The nanobody covers a mostly helical surface of the ribosome hibernation promoting factor Hpf from Oleiagrimonas sp., where two helices and a short stretch of loop present a mix of aromatic, aliphatic and charged side chains. All structures and outcomes are computed, so every statement about binding is a prediction from a modelled interface, not a measurement.

Target sequence: MQLNVTGHHIEVTESLRDYINSKFERLERHFDKVTSVNVILNVEKHDQKAEATLNLKGNKIFAEAINGDMYASIDALIDKLDRQICKHKEKITDHHRSEGGLKKQEQIEDQI

Starting nanobody: EVQLVESGGGLVQAGGSLRLSCVASGIDISDDFLAWYRQPPGNERDWVATIYLRKTWYADSVKGRFTVSRDNAKNTLYLQMNSLEPEDTATYYCWDWDNKIWGQGTLVTVSS

Predicted complex (target, then binder):
């Protein structure tokens, strides 16, 4: 997974970058089809905004969150992305069910 | 059946110390993102600290005073709070990001 972090009006410290890297690595373990992530952090007045675009095979997922603390914004962002990844995974699963049913779905997972 | 239970809160004078515990049941938390949040009276829930594997992150307001740790054998998350200030008064919650579970909270009151 390729991860890029950009800051606007905020220094992306080593601690903050490491937090983001660790959270997205954990997200990738939940859904291994994520190929790249572009994270943008923005500070404007009192808003700590975190947004991300995830590239999945054949799809993009976008989310954003605003809080008073950037770490809290990143947590909220990741929660939204996780929900969208789960929804995308269900859509892919429904496609496979249409073609081959439930058994095909289970056999894809059993190799692991 | 799956739950997080915080304990260790109470009344303490400024400059004092407390250790909070969060015991997990029905899940293994050893490979999870675990966090402490706090909700001051009449305010929103604020992020305090996160631990993942051997990495830790802290809010600026608590850095150097609070230490998050975990005992995997006891399936327990800890927050050691030193040099407590009246502004640390809040209900403290543990959060398992991976399983999306909050504890019920433990009240910490710091008197001047």
């Amino acid at each position: 997974m390729q991860l890029n972090v950009t800051g606007h009006h905020i220094e992306v410290t080593e601690s903050l970058r490491d937090y983001i890297n660790s959270k997205f690595e954990r997200l990738e373990r939940h859904f291994d089809k994520v190929t790249s992530v572009n994270v943008i952090l923005n500070v404007e007045k009192h808003d700590q905004k975190a947004e991300a675009t995830l590239n999945l095979k054949g799809n993009k997922i976008f989310a954003e969150a605003i809080n008073g603390d950037m770490y809290a914004s990143i947590d909220a962002l990741i929660d939204k992305l996780d929900r969208q990844i789960c929804k995308h995974k269900e859509k892919i699963t429904d496609h496979h069910r249409s073609e081959g049913g439930l058994k095909k779905q289970e056999q894809i997972e059993d190799q692991i | 059946e799956v739950q997080l239970v915080e304990s260790g809160g109470g009344l303490v004078q400024a400059g004092g110390s407390l250790r909070l515990s969060c015991v997990a049941s029905g899940i293994d938390i050893s490979d999870d993102f675990l966090a402490w949040y706090r909700q001051p009276p009449g305010n929103e829930r604020d992020w305090v600290a996160t631990i993942y594997l051997r990495k830790t992150w802290y809010a600026d307001s608590v850095k150097g005073r609070f230490t998050v740790s975990r005992d995997n054998a006891k399936n327990t998350l800890y927050l050691q709070m030193n040099s407590l200030e009246p502004e640390d008064t809040a209900t403290y919650y543990c959060w398992d990001w991976d399983n999306k579970i909050w504890g019920q909270g433990t009240l910490v009151t710091v008197s001047s």

Numbering is sequential along each chain, without an antibody scheme. Each candidate is built on the current lead, initially the starting nanobody, and compared with it.

The first candidate, W57Y in CDR2, comes out far behind in the prediction. The binder's Trp57 hydrogen-bonds to the backbone of target Ser15 and lies against Asp18, Tyr19, Ser22 and Tyr71. With tyrosine there is no reliable pose, suggesting that a single ring cannot span this patch.

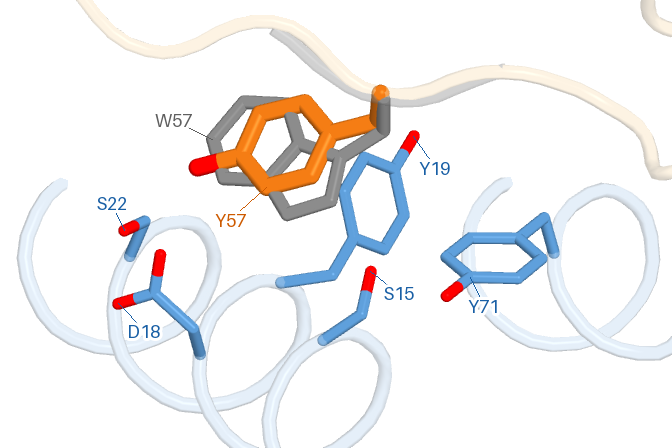
W57Y, overlaid on the earlier pose, with the old side chain in gray, the new in orange and target Ser15, Asp18, Tyr19, Ser22 and Tyr71 in blue. Only one of the repeated predictions is pictured each time, with dashes for its possible hydrogen bonds; the text counts only contacts that most of the models share.

With Y52W, also in CDR2, predicted binding is greatly improved. Tryptophan keeps the tyrosine's contacts with target Ser22 and Arg26 and adds Glu25, probably because its larger ring covers more of the helix. Elsewhere, binder Trp57 gains packing against Ser15, Trp97 trades packing on Arg26 for Asp79, and Tyr37 loses its hydrogen bond to Asp75. This candidate becomes the current lead.

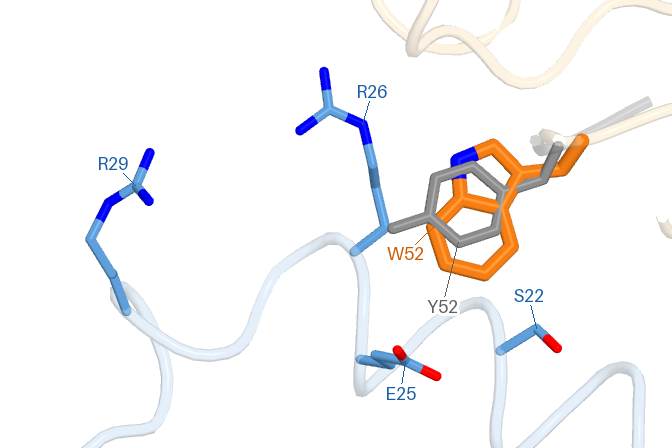
Y52W beside target Ser22, Glu25, Arg26 and Arg29.

The modelled interface deteriorates sharply with D98E in CDR3. Glutamate retains the salt bridge to target Arg26 and also packs against it, while new contacts form with Ala72 and Asp82. However, binder Trp52, Trp57 and Trp97 lose contact with Glu25, Ser15 and Lys23, respectively. The longer side chain may hold its bridge at the expense of the aromatic fit.

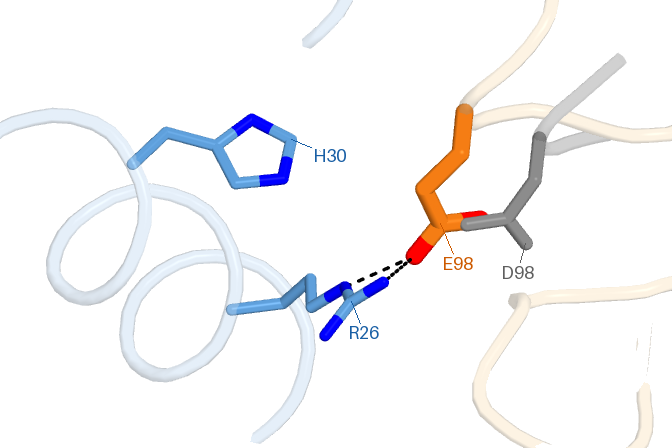
D98E with target Arg26 and His30.

W57L leaves the next candidate far behind in the prediction, without a dependable pose. Leucine is hydrophobic, but it lacks both the broad ring that reaches from target Ser15 to Tyr71 and a side-chain hydrogen-bond donor.

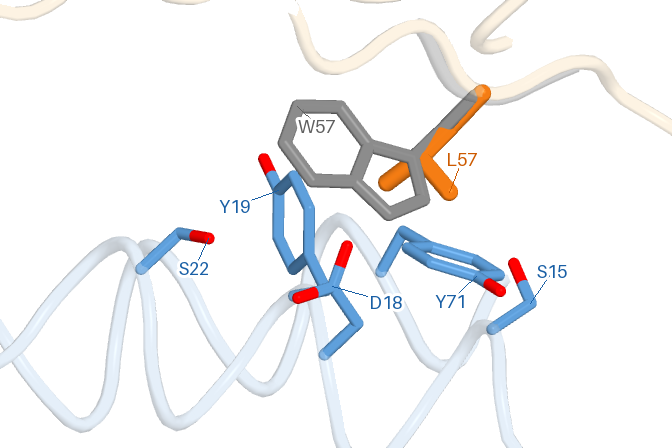
W57L, overlaid on the earlier pose, among target Ser15, Asp18, Tyr19, Ser22 and Tyr71.

Combining W52H and W57Y greatly reduces predicted binding. The nanobody shifts, leaving His52 grazing target Asp79 while Tyr57 meets Tyr71 and Ala72 and hydrogen-bonds to Asp75. Binder Asp32, Thr50 and Lys55 lose their links to Arg26, Tyr19 and Ser22. W57Y is already damaging alone, so the histidine's share is unknown.

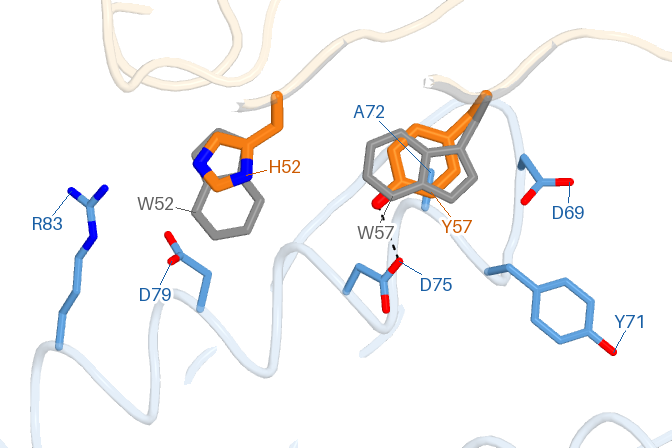
W52H and W57Y, with the old binder overlaid on the new pose, near target Asp69, Tyr71, Ala72, Asp75, Asp79 and Arg83.

The candidate pairing D31Q in CDR1 with L53K in CDR2 comes out ahead in the prediction. Binder position 31 keeps its backbone hydrogen bond to target Arg26. Lys53 just brushes Glu25, whereas leucine has no consistent contact. A more positive binder surface near that acid may help, but the contacts explain little and neither mutation is tested alone. Both enter the current lead.

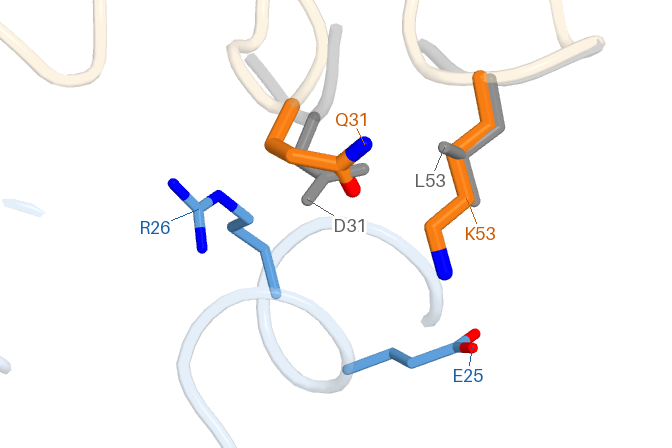
D31Q and L53K near target Glu25 and Arg26.

Predicted binding is reduced by the reversion W52Y. Tyrosine still rests on target Ser22 and Arg26 but no longer reaches Glu25, again pointing to the value of the larger ring.

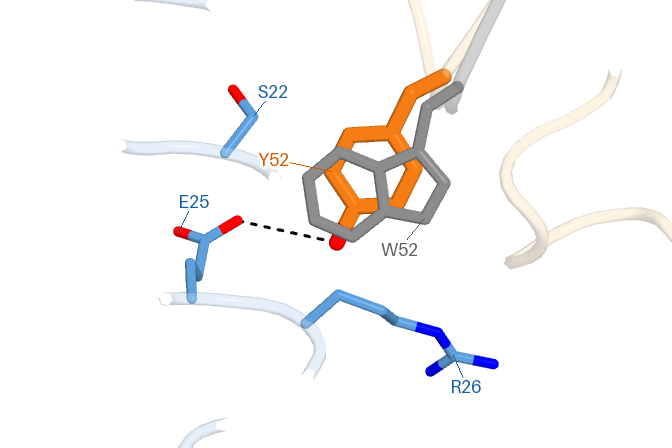
W52Y against target Ser22, Glu25 and Arg26.

With F33Y in CDR1, the modelled interface deteriorates severely and no trustworthy pose emerges. The binder's Phe33 sits among target Tyr19, Ser22, Lys23 and Arg26, where an added hydroxyl may lack room or a hydrogen-bonding partner.

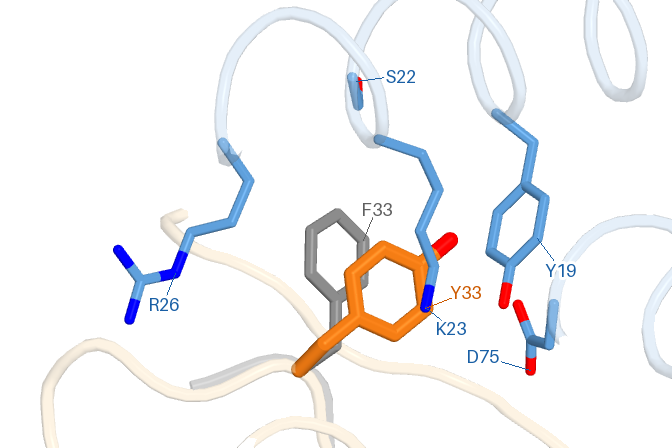
F33Y, overlaid on the earlier pose, with target Tyr19, Ser22, Lys23, Arg26 and Asp75.

The double mutation F33L and W97L comes out far behind in the prediction, and its placement is uncertain. It removes both the Phe33 ring and the CDR3 tryptophan that lies against target Lys23, Leu27, Asp75, Ile78 and Asp79. Leucines probably fill these spaces poorly, although this candidate cannot separate the two effects.

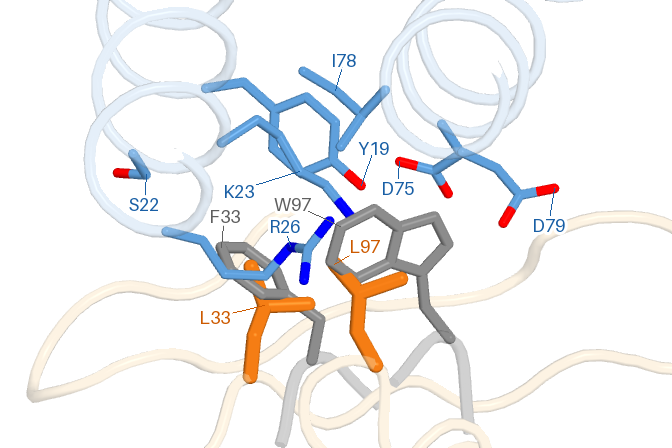
F33L and W97L with target Tyr19, Ser22, Lys23, Arg26, Asp75, Ile78 and Asp79.

K55R in CDR2 leaves predicted binding essentially unchanged. Arginine preserves the salt bridge to target Asp18 and the hydrogen bond to Ser22, and it adds a bridge to Glu25 while giving up packing on Asp18. Either long, basic side chain appears adequate, and the current lead keeps lysine.

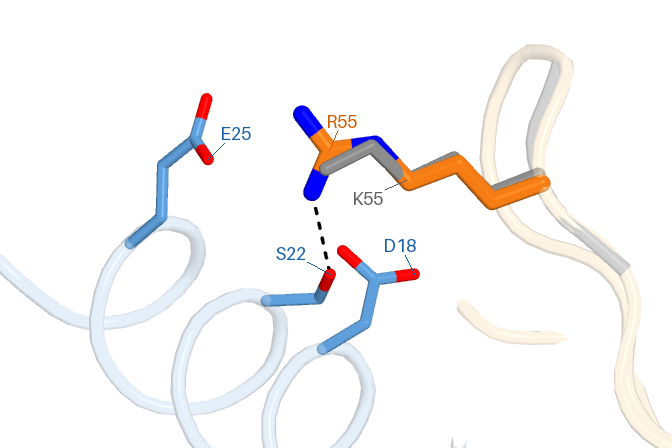
K55R with target Asp18, Ser22 and Glu25.

For W52F, predicted binding is greatly reduced. Phenylalanine touches only target Ser22, losing Glu25 and Arg26, and binder Trp57 loses its own contact with Ser22. Across tryptophan, tyrosine and phenylalanine, the outcomes follow how much of this helix the ring covers.

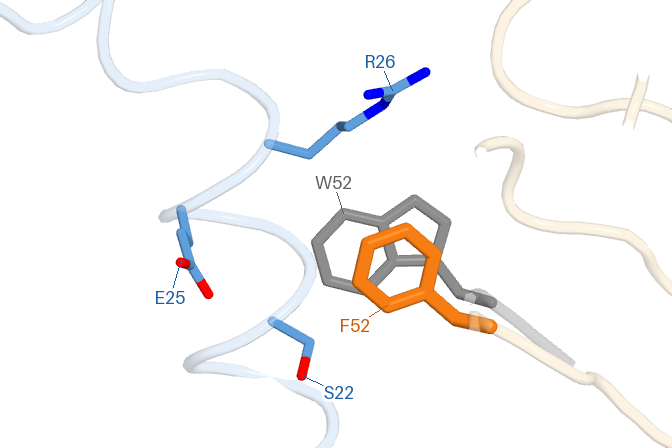
W52F beside target Ser22, Glu25 and Arg26.

The modelled interface improves with T50I in CDR2. Both side chains rest against target Tyr19, but the larger, nonpolar isoleucine plausibly suits the aromatic ring better. The binder's framework Trp47 also gains a hydrogen bond to target Asp69. The mutation is carried into the current lead.

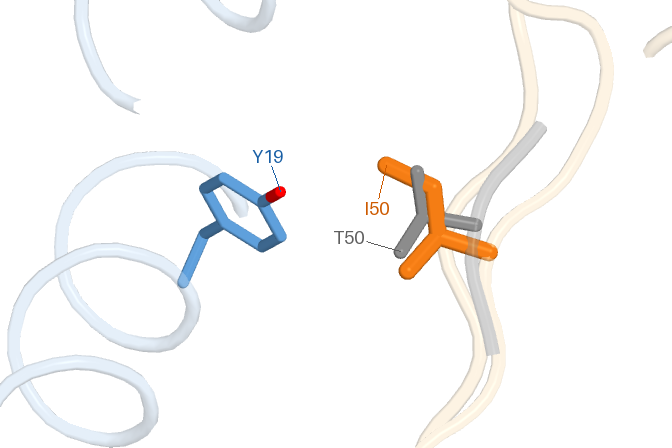
T50I against target Tyr19.

F33L on its own comes out far behind in the prediction, with no credible pose. A flat ring seems necessary among target Tyr19, Ser22, Lys23 and Arg26. This mutation could account for the earlier double-leucine result, so the importance of binder Trp97 remains unresolved.

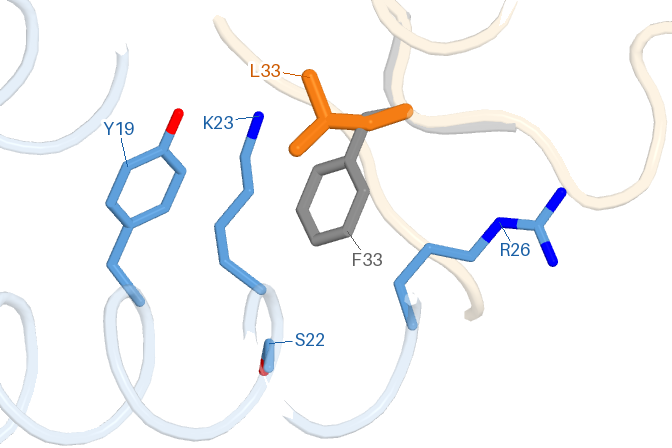
F33L, overlaid on the earlier pose, among target Tyr19, Ser22, Lys23 and Arg26.

Predicted binding is greatly reduced by W57E, which yields no settled pose. Glutamate removes the ring that lies against target Tyr19 and Tyr71 and would put negative charge near Asp18. Since tyrosine and leucine also fare badly, losing the tryptophan is probably the main cost.

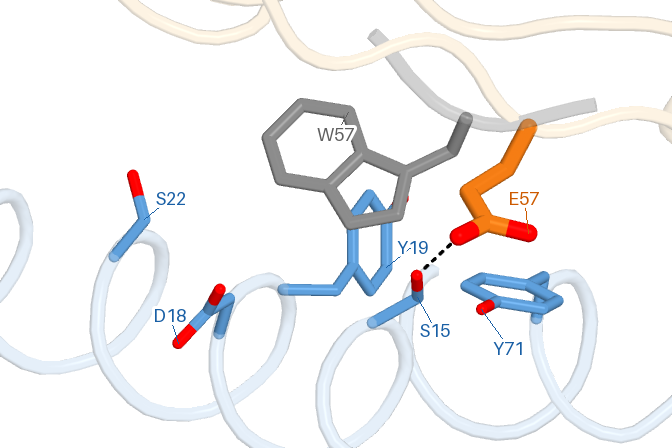
W57E with target Ser15, Asp18, Tyr19, Ser22 and Tyr71.

With K100L in CDR3, the modelled interface deteriorates drastically and the nanobody cannot be placed reliably. Lysine forms a salt bridge with target Asp79 that leucine cannot make, suggesting that this charge pair helps anchor the loop.

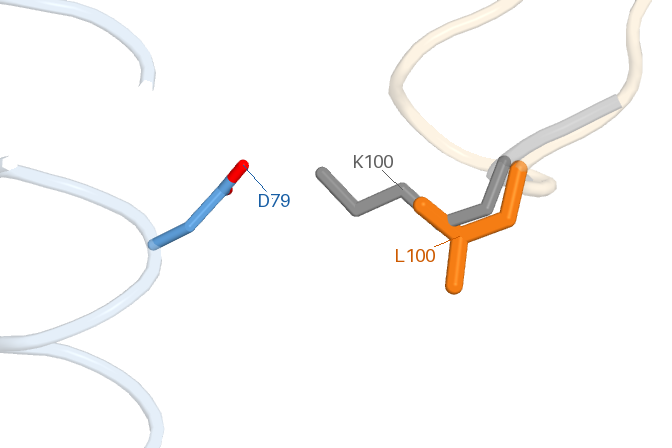
K100L, overlaid on the earlier pose, near target Asp79.

K55H comes out far behind in the prediction, again without a convincing pose. Histidine is shorter than lysine or arginine and mostly uncharged at neutral pH, so it probably cannot sustain their links to target Asp18 and Ser22.

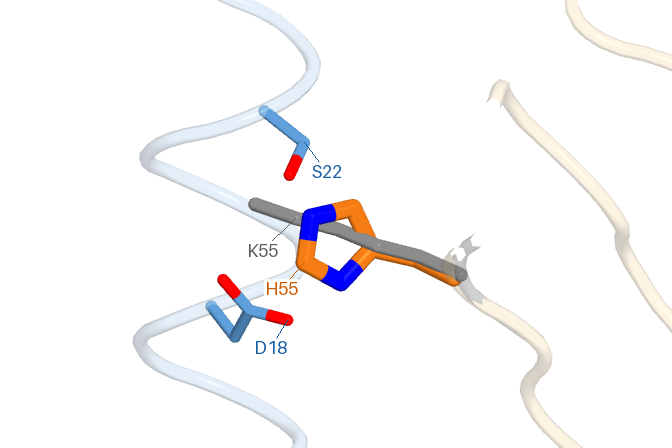
K55H, overlaid on the earlier pose, near target Asp18 and Ser22.

The best design overall carries D31Q, T50I, Y52W and L53K. Its interface is modelled with confidence, and its predicted binding is greatly improved over the starting nanobody.

Final sequence: EVQLVESGGGLVQAGGSLRLSCVASGIDISQDFLAWYRQPPGNERDWVAIIWKRKTWYADSVKGRFTVSRDNAKNTLYLQMNSLEPEDTATYYCWDWDNKIWGQGTLVTVSS

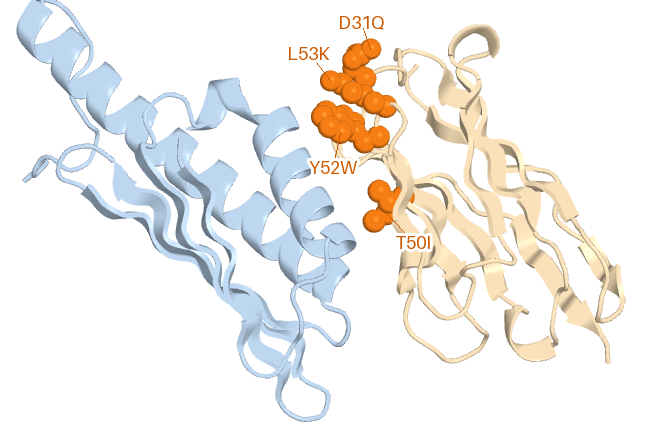
The final complex, with the target in pale blue, the binder in pale orange and the mutated side chains as orange spheres.

Against this target, the predictions favor large aromatic side chains along the helix running from Ser15 to Arg26. The binder does best with Trp57 spanning target Ser15 to Tyr71, Trp52 covering Ser22, Glu25 and Arg26, and Phe33 between Tyr19 and Arg26, with the nonpolar Ile50 also against Tyr19. Binder Trp47 and Trp97 extend the interface to target Asp69 and Ile78, though neither is varied alone.

Around this core, the predictions favor complementary charges of suitable length: lysine or arginine at binder position 55 for target Asp18, Lys100 for Asp79, and the short Asp98 for Arg26, which also pairs with binder Asp32. Gln31 and Lys53 are supported only as a pair. The predictions argue against smaller side chains at binder positions 33, 52 and 57, a hydroxyl on the ring at 33, a longer acid at 98, and loss of positive charge at 55 or 100.